# Reading a minibinder interface on a Fluviicola heavy-metal-associated domain protein

A phenylalanine on a β-strand marked the binding site of this target, a heavy-metal-associated domain-containing protein from Fluviicola. The site also included charged and polar strand residues and a long loop. An 82-residue minibinder faced it with five strands of its own.

Target sequence, possibly one domain of the protein: MKNLLLGLVFAMGTFWVNAQNTASQTNTPTFFAQCMVNVSNQNDLTTLENQLRTIPYVQVVRVDVPTHRLFLITRDISSFTATEFASWMGTYSSSYSCLQIGLQGVDPINPYPFTNCPEN

Starting binder: MKELLERIFAKVEEYVDEDVLDLIAEKLENETMVTYEFEDGSKLVVTIISEDEIMAFLNTPDELIYFQAKPGGDVVVDVSEN

In silico complex, binder last:
Amino acid sequence: MKNLLLGLVFAMGTFWVNAQNTASQTNTPTFFAQCMVNVSNQNDLTTLENQLRTIPYVQVVRVDVPTHRLFLITRDISSFTATEFASWMGTYSSSYSCLQIGLQGVDPINPYPFTNCPEN
Amino acid sequence: MKELLERIFAKVEEYVDEDVLDLIAEKLENETMVTYEFEDGSKLVVTIISEDEIMAFLNTPDELIYFQAKPGGDVVVDVSEN
């Protein structure tokens, strides 16, 4: 009852900035993920980017060498969680921080430099 | 920042009407991300990542086009199939 009203206000307040909900985009949602990559060797950044590029659900991936920032866009996946992201990171699954996952075009992408990230 | 926005829009303009980009530029004065939806289901997202980086994404029914502008380089344009 009261919780339904609060949930409705959140949903309407958050998503109506672009009042055009597209009915033609009923396919698999597009997710983004970004994080800091906590490695000291720049070759690890390139290795990680190439590793992620082999994953079929990764449509775009960029690892920014000067800032150690990773950004990716998914395809063909109906849900995306921190657990799935960690599995894609493989041997680097404990070498990142400030992970954000969101719906592309719906959730704001946190600007760099990232704030409120737990340190370690 | 104004220069980066102009540079990325020069590439995005190859796919999107200038009137849409003018609207987006106005909204970016107060927001860091702007989403515009087209009637065909395409969606353009323009995001200010930092003082030195702007990203844009045009997702059409057939492909995703990624744009990135940073100082000192060409605008990245990366087309991939959906």

Every structure and outcome here reflects a computer model's view of the interface, and none was measured in a lab. Each variant was made from the best design so far, called the parent, and compared with it. Only improvements were carried forward.

## The charged side and the rim

With D78E, on its fifth strand, the binder was predicted to hold the target about as firmly as before. The aspartate had formed a salt bridge with target R62, and the longer glutamate reached target R53 as well. The pose shifted, adding packing at binder M33 but costing contacts at binder S50 and S80, so the gains and losses may have cancelled.

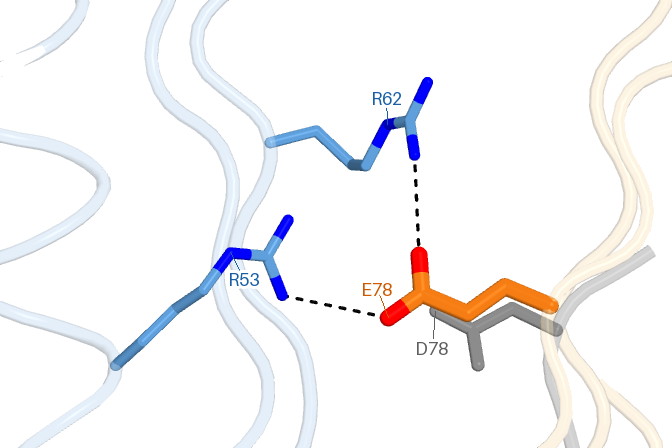
D78E, with the old side chain in gray, the new one in orange, and target R53 and R62 in blue. Dashes in these pictures mark polar contacts in a single prediction; a bond that most other predictions lack is treated as absent in the text.

E37K, on the first strand, left an about equally good binder in the model. The glutamate had only grazed target N21, and in a shifted pose the lysine only grazed target V17 and A19. Such a peripheral position probably cared little about charge. The bridge from binder D78 to target R62 also disappeared, at no evident cost.

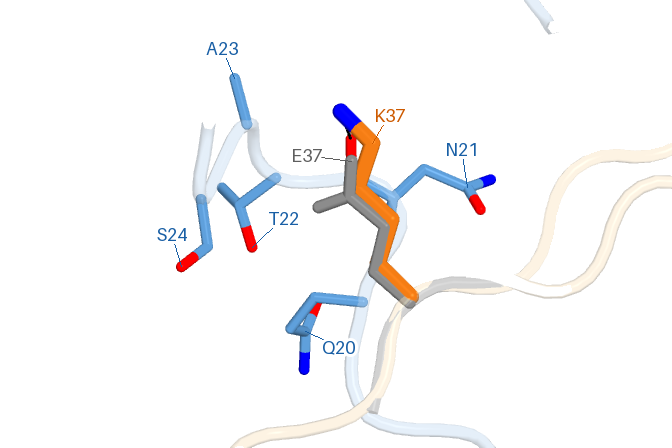
E37K near target Q20 to S24, with the old binder laid onto the new pose.

When E53K was introduced on the third strand, the predicted complex was far weaker. The glutamate had formed a salt bridge with target R69, and the variant could not be placed reliably. Putting a positive charge opposite that arginine likely turned attraction into repulsion.

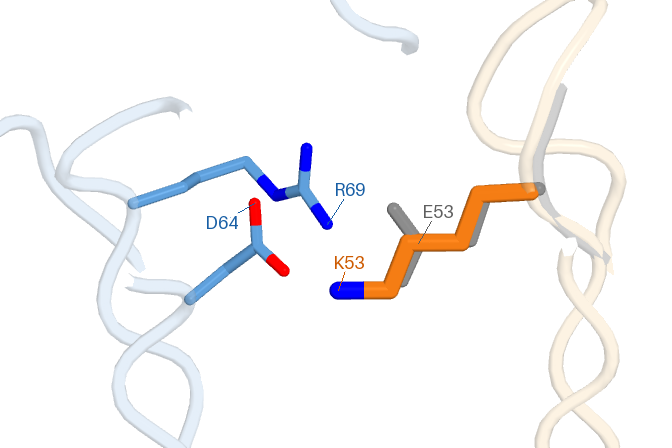
E53K laid onto the parent's pose, beside target D64 and R69.

## The C-terminus and the central strands

Carrying N82I at the binder's last residue, the modelled complex appeared less stable than the parent's. The asparagine had hydrogen-bonded to target Q59, whereas isoleucine, with no polar side-chain group, merely brushed it. The pose moved, and binder S80 lost its own hydrogen bond to that glutamine.

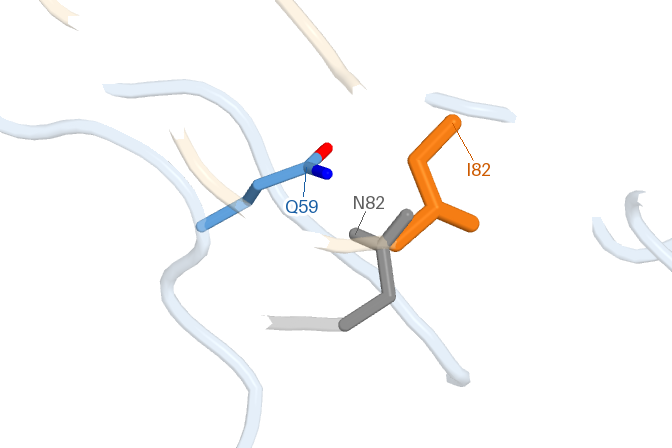
N82I beside target Q59.

With M55G, on the third strand, the binder was expected to hold the target less firmly. The methionine had rested against target F71, and the glycine variant had no dependable pose. Removing the side chain probably uncovered the aromatic ring, and glycine may also have loosened the strand.

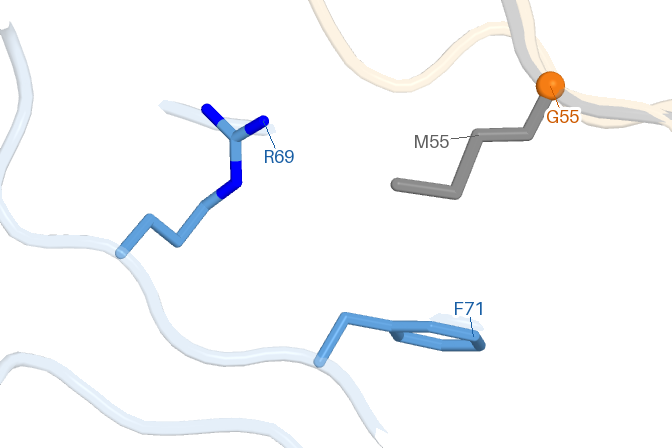
M55G laid onto the parent's pose, with target R69 and F71.

D40L and E53W together left predicted binding about the same. Binder position 40, in a loop, made no lasting target contact with either residue. The tryptophan gave up the salt bridge but lay against target D64, T67, R69 and Y112, and binder I49 moved against that arginine too. Broad packing may have compensated for the lost charge pair, since aromatic rings can stack well on arginine.

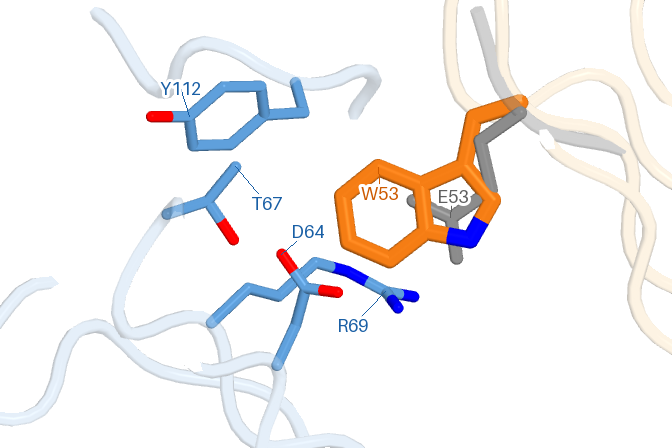
E53W among target D64, T67, R69 and Y112, with the old binder laid onto the new pose.

When T47W and S50D were introduced on the second strand, the computed complex was weaker. The threonine had touched target I109, and the tryptophan added target F32, F71 and Q104, while the aspartate kept little of the serine's contact with target Y112. In the shifted pose, binder T35 and I49 lost their hydrogen bonds to the backbone of target G105 and Y112, respectively. The bulky ring may have upset the fit along the loop, but neither substitution was tested alone.

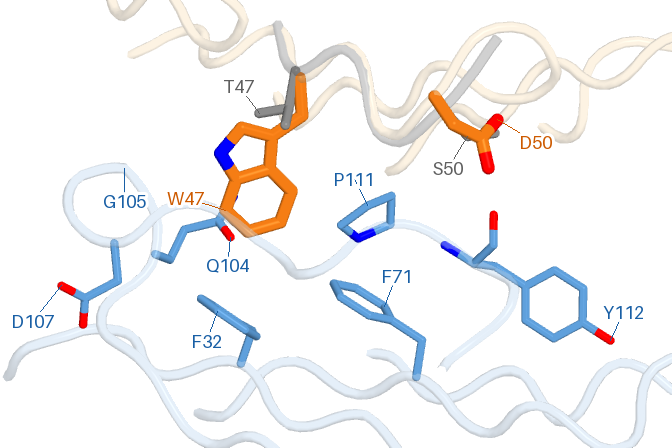
T47W and S50D with target F32, F71, Q104, P111 and Y112, the old binder laid onto the new pose.

Carrying E53Q and Y66W, the complex appeared far less stable than the parent's in the prediction, and no trustworthy pose emerged. Glutamine removed the charge that had paired with target R69. Tryptophan enlarged a fourth-strand residue that had lain against target V60 and R62. Lost attraction, crowding or both could have been responsible.

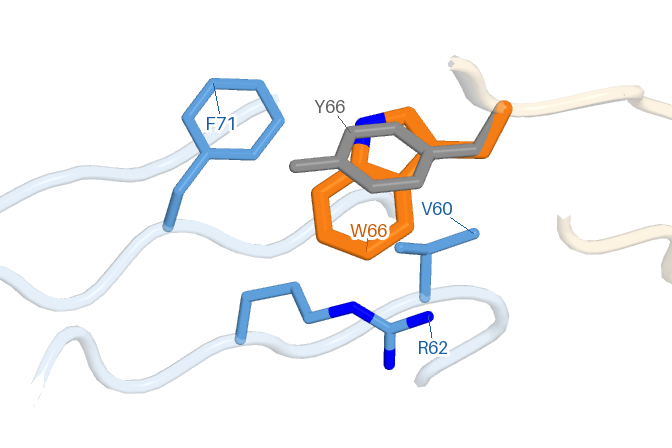
Y66W laid onto the parent's pose, with target V60, R62 and F71.

## The fifth strand's backbone

With E81D, the binder was predicted to hold the target about as firmly as the parent did. This position hydrogen-bonded to target Q59 and R75 through backbone contacts. These survived the substitution, which may explain why shortening the side chain mattered little.

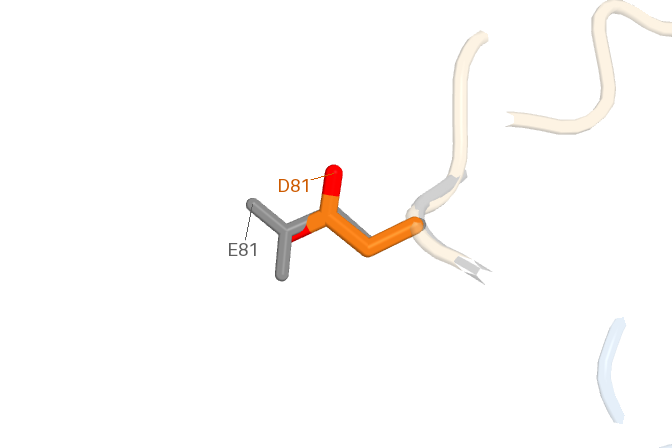
E81D, with no target residue close enough to be drawn.

E81P made for a stronger predicted binder, which became the parent. The backbone hydrogen bonds to target Q59 and R75 remained. As the pose shifted, binder M33, I49 and Y66 gained packing on target G105, P111 and F71, respectively, while the target loop lost contacts at P108 and I109 and its hydrogen bond with binder T35. Proline restricts backbone rotation, so it may have held this end of the strand in a useful shape.

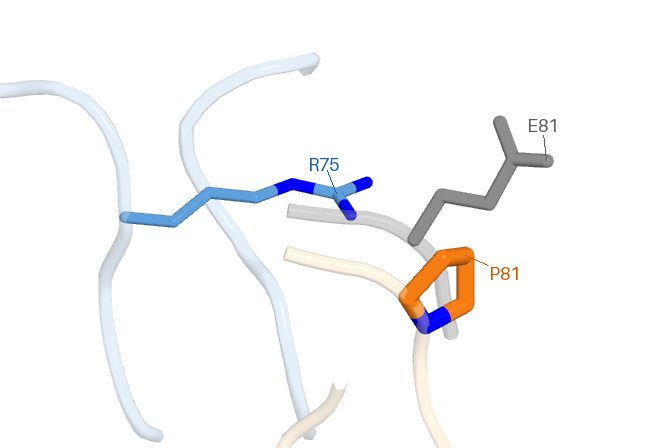
E81P near target R75.

## Along the target's long loop

When T47Q was introduced, the modelled complex was tighter, and the substitution was carried forward. In the proline-containing parent, the threonine no longer touched the target consistently. Glutamine lay against target I109 and hydrogen-bonded to the backbone of target D107. Its longer, flexible side chain seemed suited to spanning the gap and offering a polar tip to exposed loop backbone.

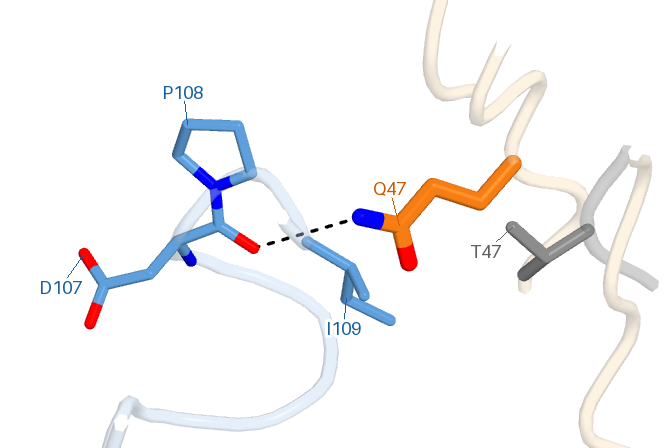
T47Q beside target D107, P108 and I109.

Carrying M33L on the first strand, the computed complex appeared about as stable as the parent's. Leucine kept the methionine's contact with target G105 and added target V106, while binder S80 stopped packing against target Q59. Either hydrophobic side chain apparently served at this edge.

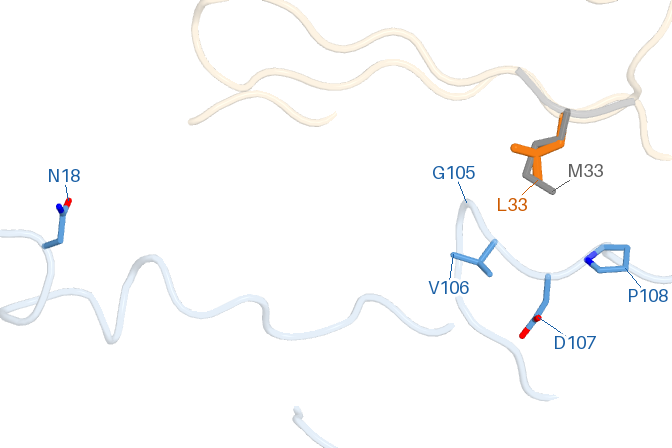
M33L with target N18 and G105 to P108.

## Across the target's strands

With D17N and S80Y, the binder was expected to hold the target less firmly. In a binder loop, the asparagine lost the aspartate's contact with target F10. The tyrosine lay against target Q59 and V60 but lacked the serine's hydrogen bond to the Q59 backbone, and binder Y66 slipped off V60. A new hydrogen bond from binder Q47 to target Q104 evidently did not compensate, though the cost could not be assigned to either substitution.

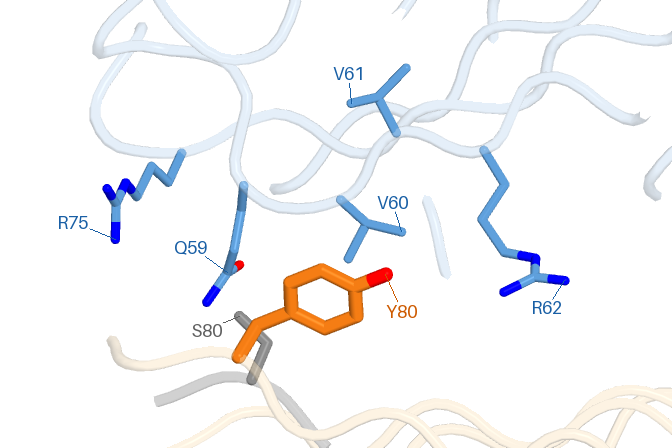
S80Y with target Q59 to R62 and R75.

E53K, made this time in the parent carrying E81P and T47Q, left a far weaker binder in the model. The pose shifted, the bridge to target R69 was gone, and the lysine found no lasting partner. This again fitted a charge mismatch with the arginine.

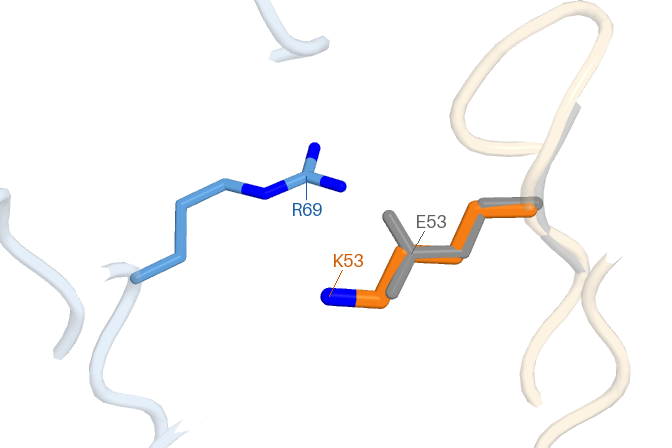
E53K and target R69, with the old binder laid onto the new pose.

When F57L and Y66F were introduced, the predicted complex was tighter, and both passed into the parent. On the third strand, binder F57 had touched target F71, I73, Q104 and I109, of which leucine kept only Q104. Binder F66 retained the tyrosine's contacts with target V60, R62 and F71, and in the shifted pose binder Q47 gained a hydrogen bond to the backbone of target I109. Trimming the side chains may have let the surfaces settle together, but the contacts did not fully explain the gain or show which substitution supplied it.

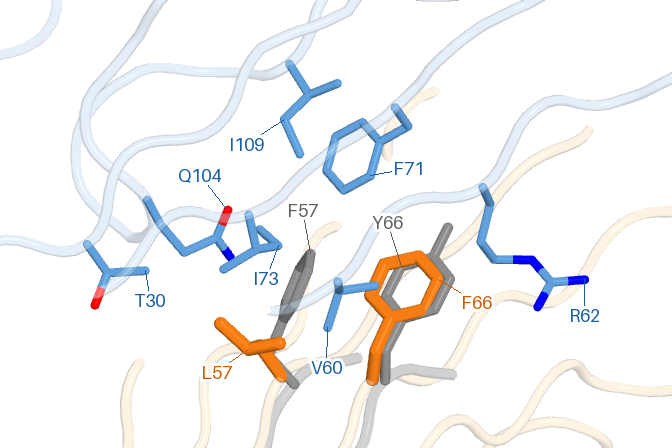
F57L and Y66F with target V60, R62, F71, I73, Q104 and I109.

Carrying E53N, the modelled complex appeared far less stable than the parent's. The short, neutral asparagine hardly reached target R69, the glutamate's former partner, and binder K70 now sat close to that arginine. The glutamate may therefore have both attracted the target and buffered neighbouring positive charges.

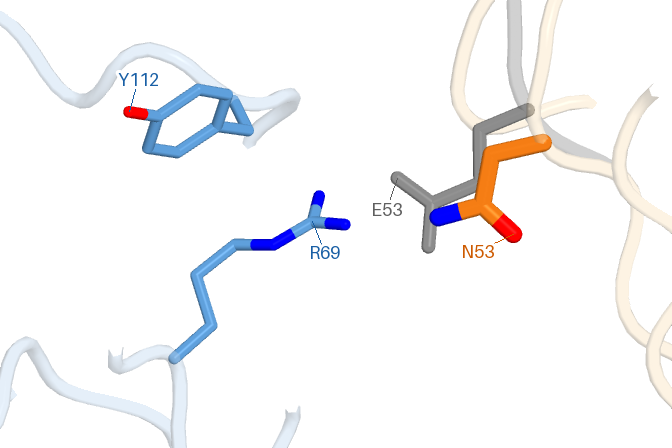
E53N with target R69 and Y112.

With M55A and S80N, the binder held the target less firmly in the prediction. Alanine lost the methionine's contact with target F71, while asparagine packed against target Q59, which the serine had only skimmed. Binder D78 regained its bridge to target R62, but binder K70 drew near the like charge of target R69. Lost cover on the phenylalanine would agree with M55G, although S80N could have contributed.

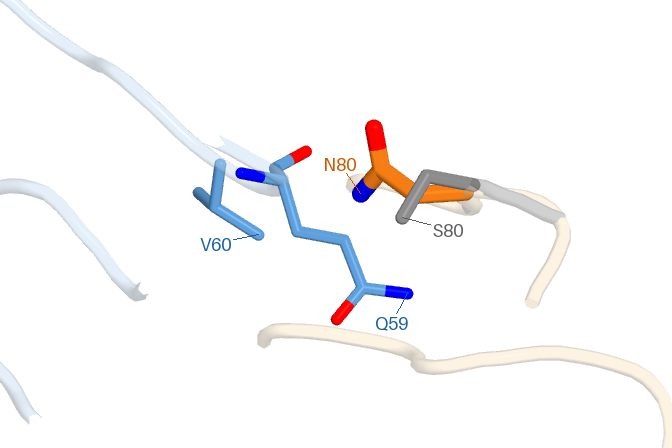
S80N beside target Q59 and V60.

V45Q and L64Y, on the second and fourth strands, gave a weaker predicted binder. Glutamine exchanged the valine's packing on target G105 for a hydrogen bond to target Q104. Tyrosine extended the leucine's contact with target Q59 to V60 and I73. As the pose moved, binder Q47 and N82 lost their hydrogen bonds to target I109 and Q59, respectively, so the pair may have displaced better interactions than it added.

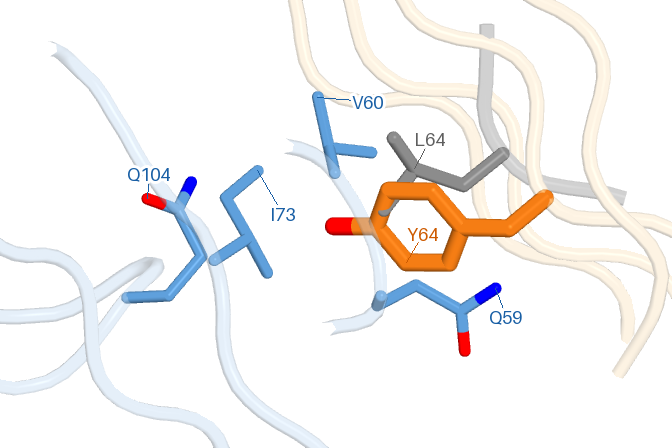
L64Y with target Q59, V60, I73 and Q104.

When M55L and L57Q were introduced on the third strand, the computed complex was far weaker. Leucine still covered target F71, and glutamine replaced packing on target Q104 with a hydrogen bond. The pose shifted, bringing binder F66 onto target I73 but breaking the bond from binder Q47 to the target I109 backbone. A polar amide in largely hydrophobic surroundings may have been costly, as may the branched shape of leucine.

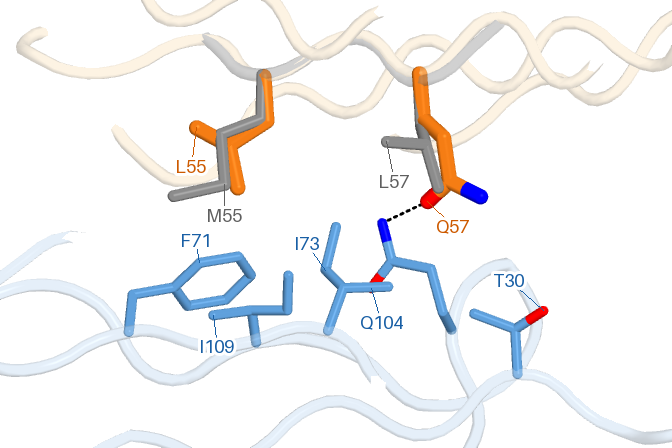
M55L and L57Q with target T30, F71, I73, Q104 and I109, the old binder laid onto the new pose.

## The interface as a whole

The best design of the series carried T47Q, F57L, Y66F and E81P. It was predicted to bind far better than the start, and its interface was modelled with confidence.

Final binder: MKELLERIFAKVEEYVDEDVLDLIAEKLENETMVTYEFEDGSKLVVQIISEDEIMALLNTPDELIFFQAKPGGDVVVDVSPN

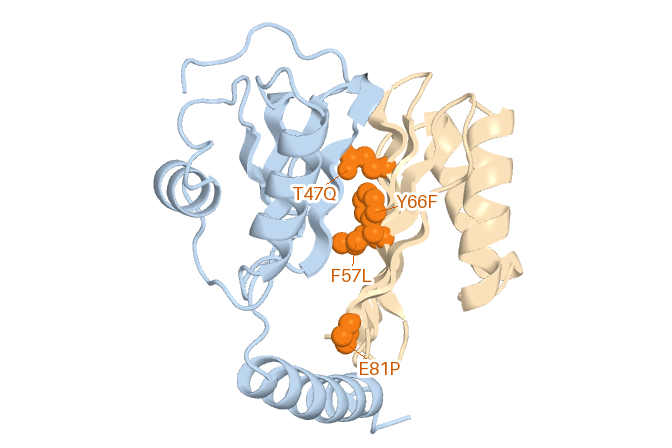
The final complex, with the target in pale blue, the binder in pale orange and the side chains that differ from the start as orange spheres.

Over the target's strands, the predictions favored hydrophobic cover: binder M55 and F66 on target F71, with F66 also spanning target V60 and R62, and binder L57 nearby on target Q104. On the charged side they favored glutamate at binder position 53, opposite target R69, alongside the bridge from binder K70 to target D64. Tryptophan, tested with D40L, was the only tolerated replacement for that glutamate.

Along the target's loop, they favored glutamine at binder position 47, long enough to hydrogen-bond to the backbone, flanked by nonpolar V45 and I49. At the binder's C-terminus, they favored proline at 81 and a polar N82 facing target Q59.

The predictions argued against lysine or asparagine at binder position 53, very small residues at 55 and isoleucine at 82. With less certainty, because the substitutions came in pairs, they also disfavored glutamine at 45, 53 or 57 and larger aromatic side chains at 47, 64, 66 or 80. Added contact did not reliably improve predicted binding, especially when it came at the expense of existing hydrogen bonds.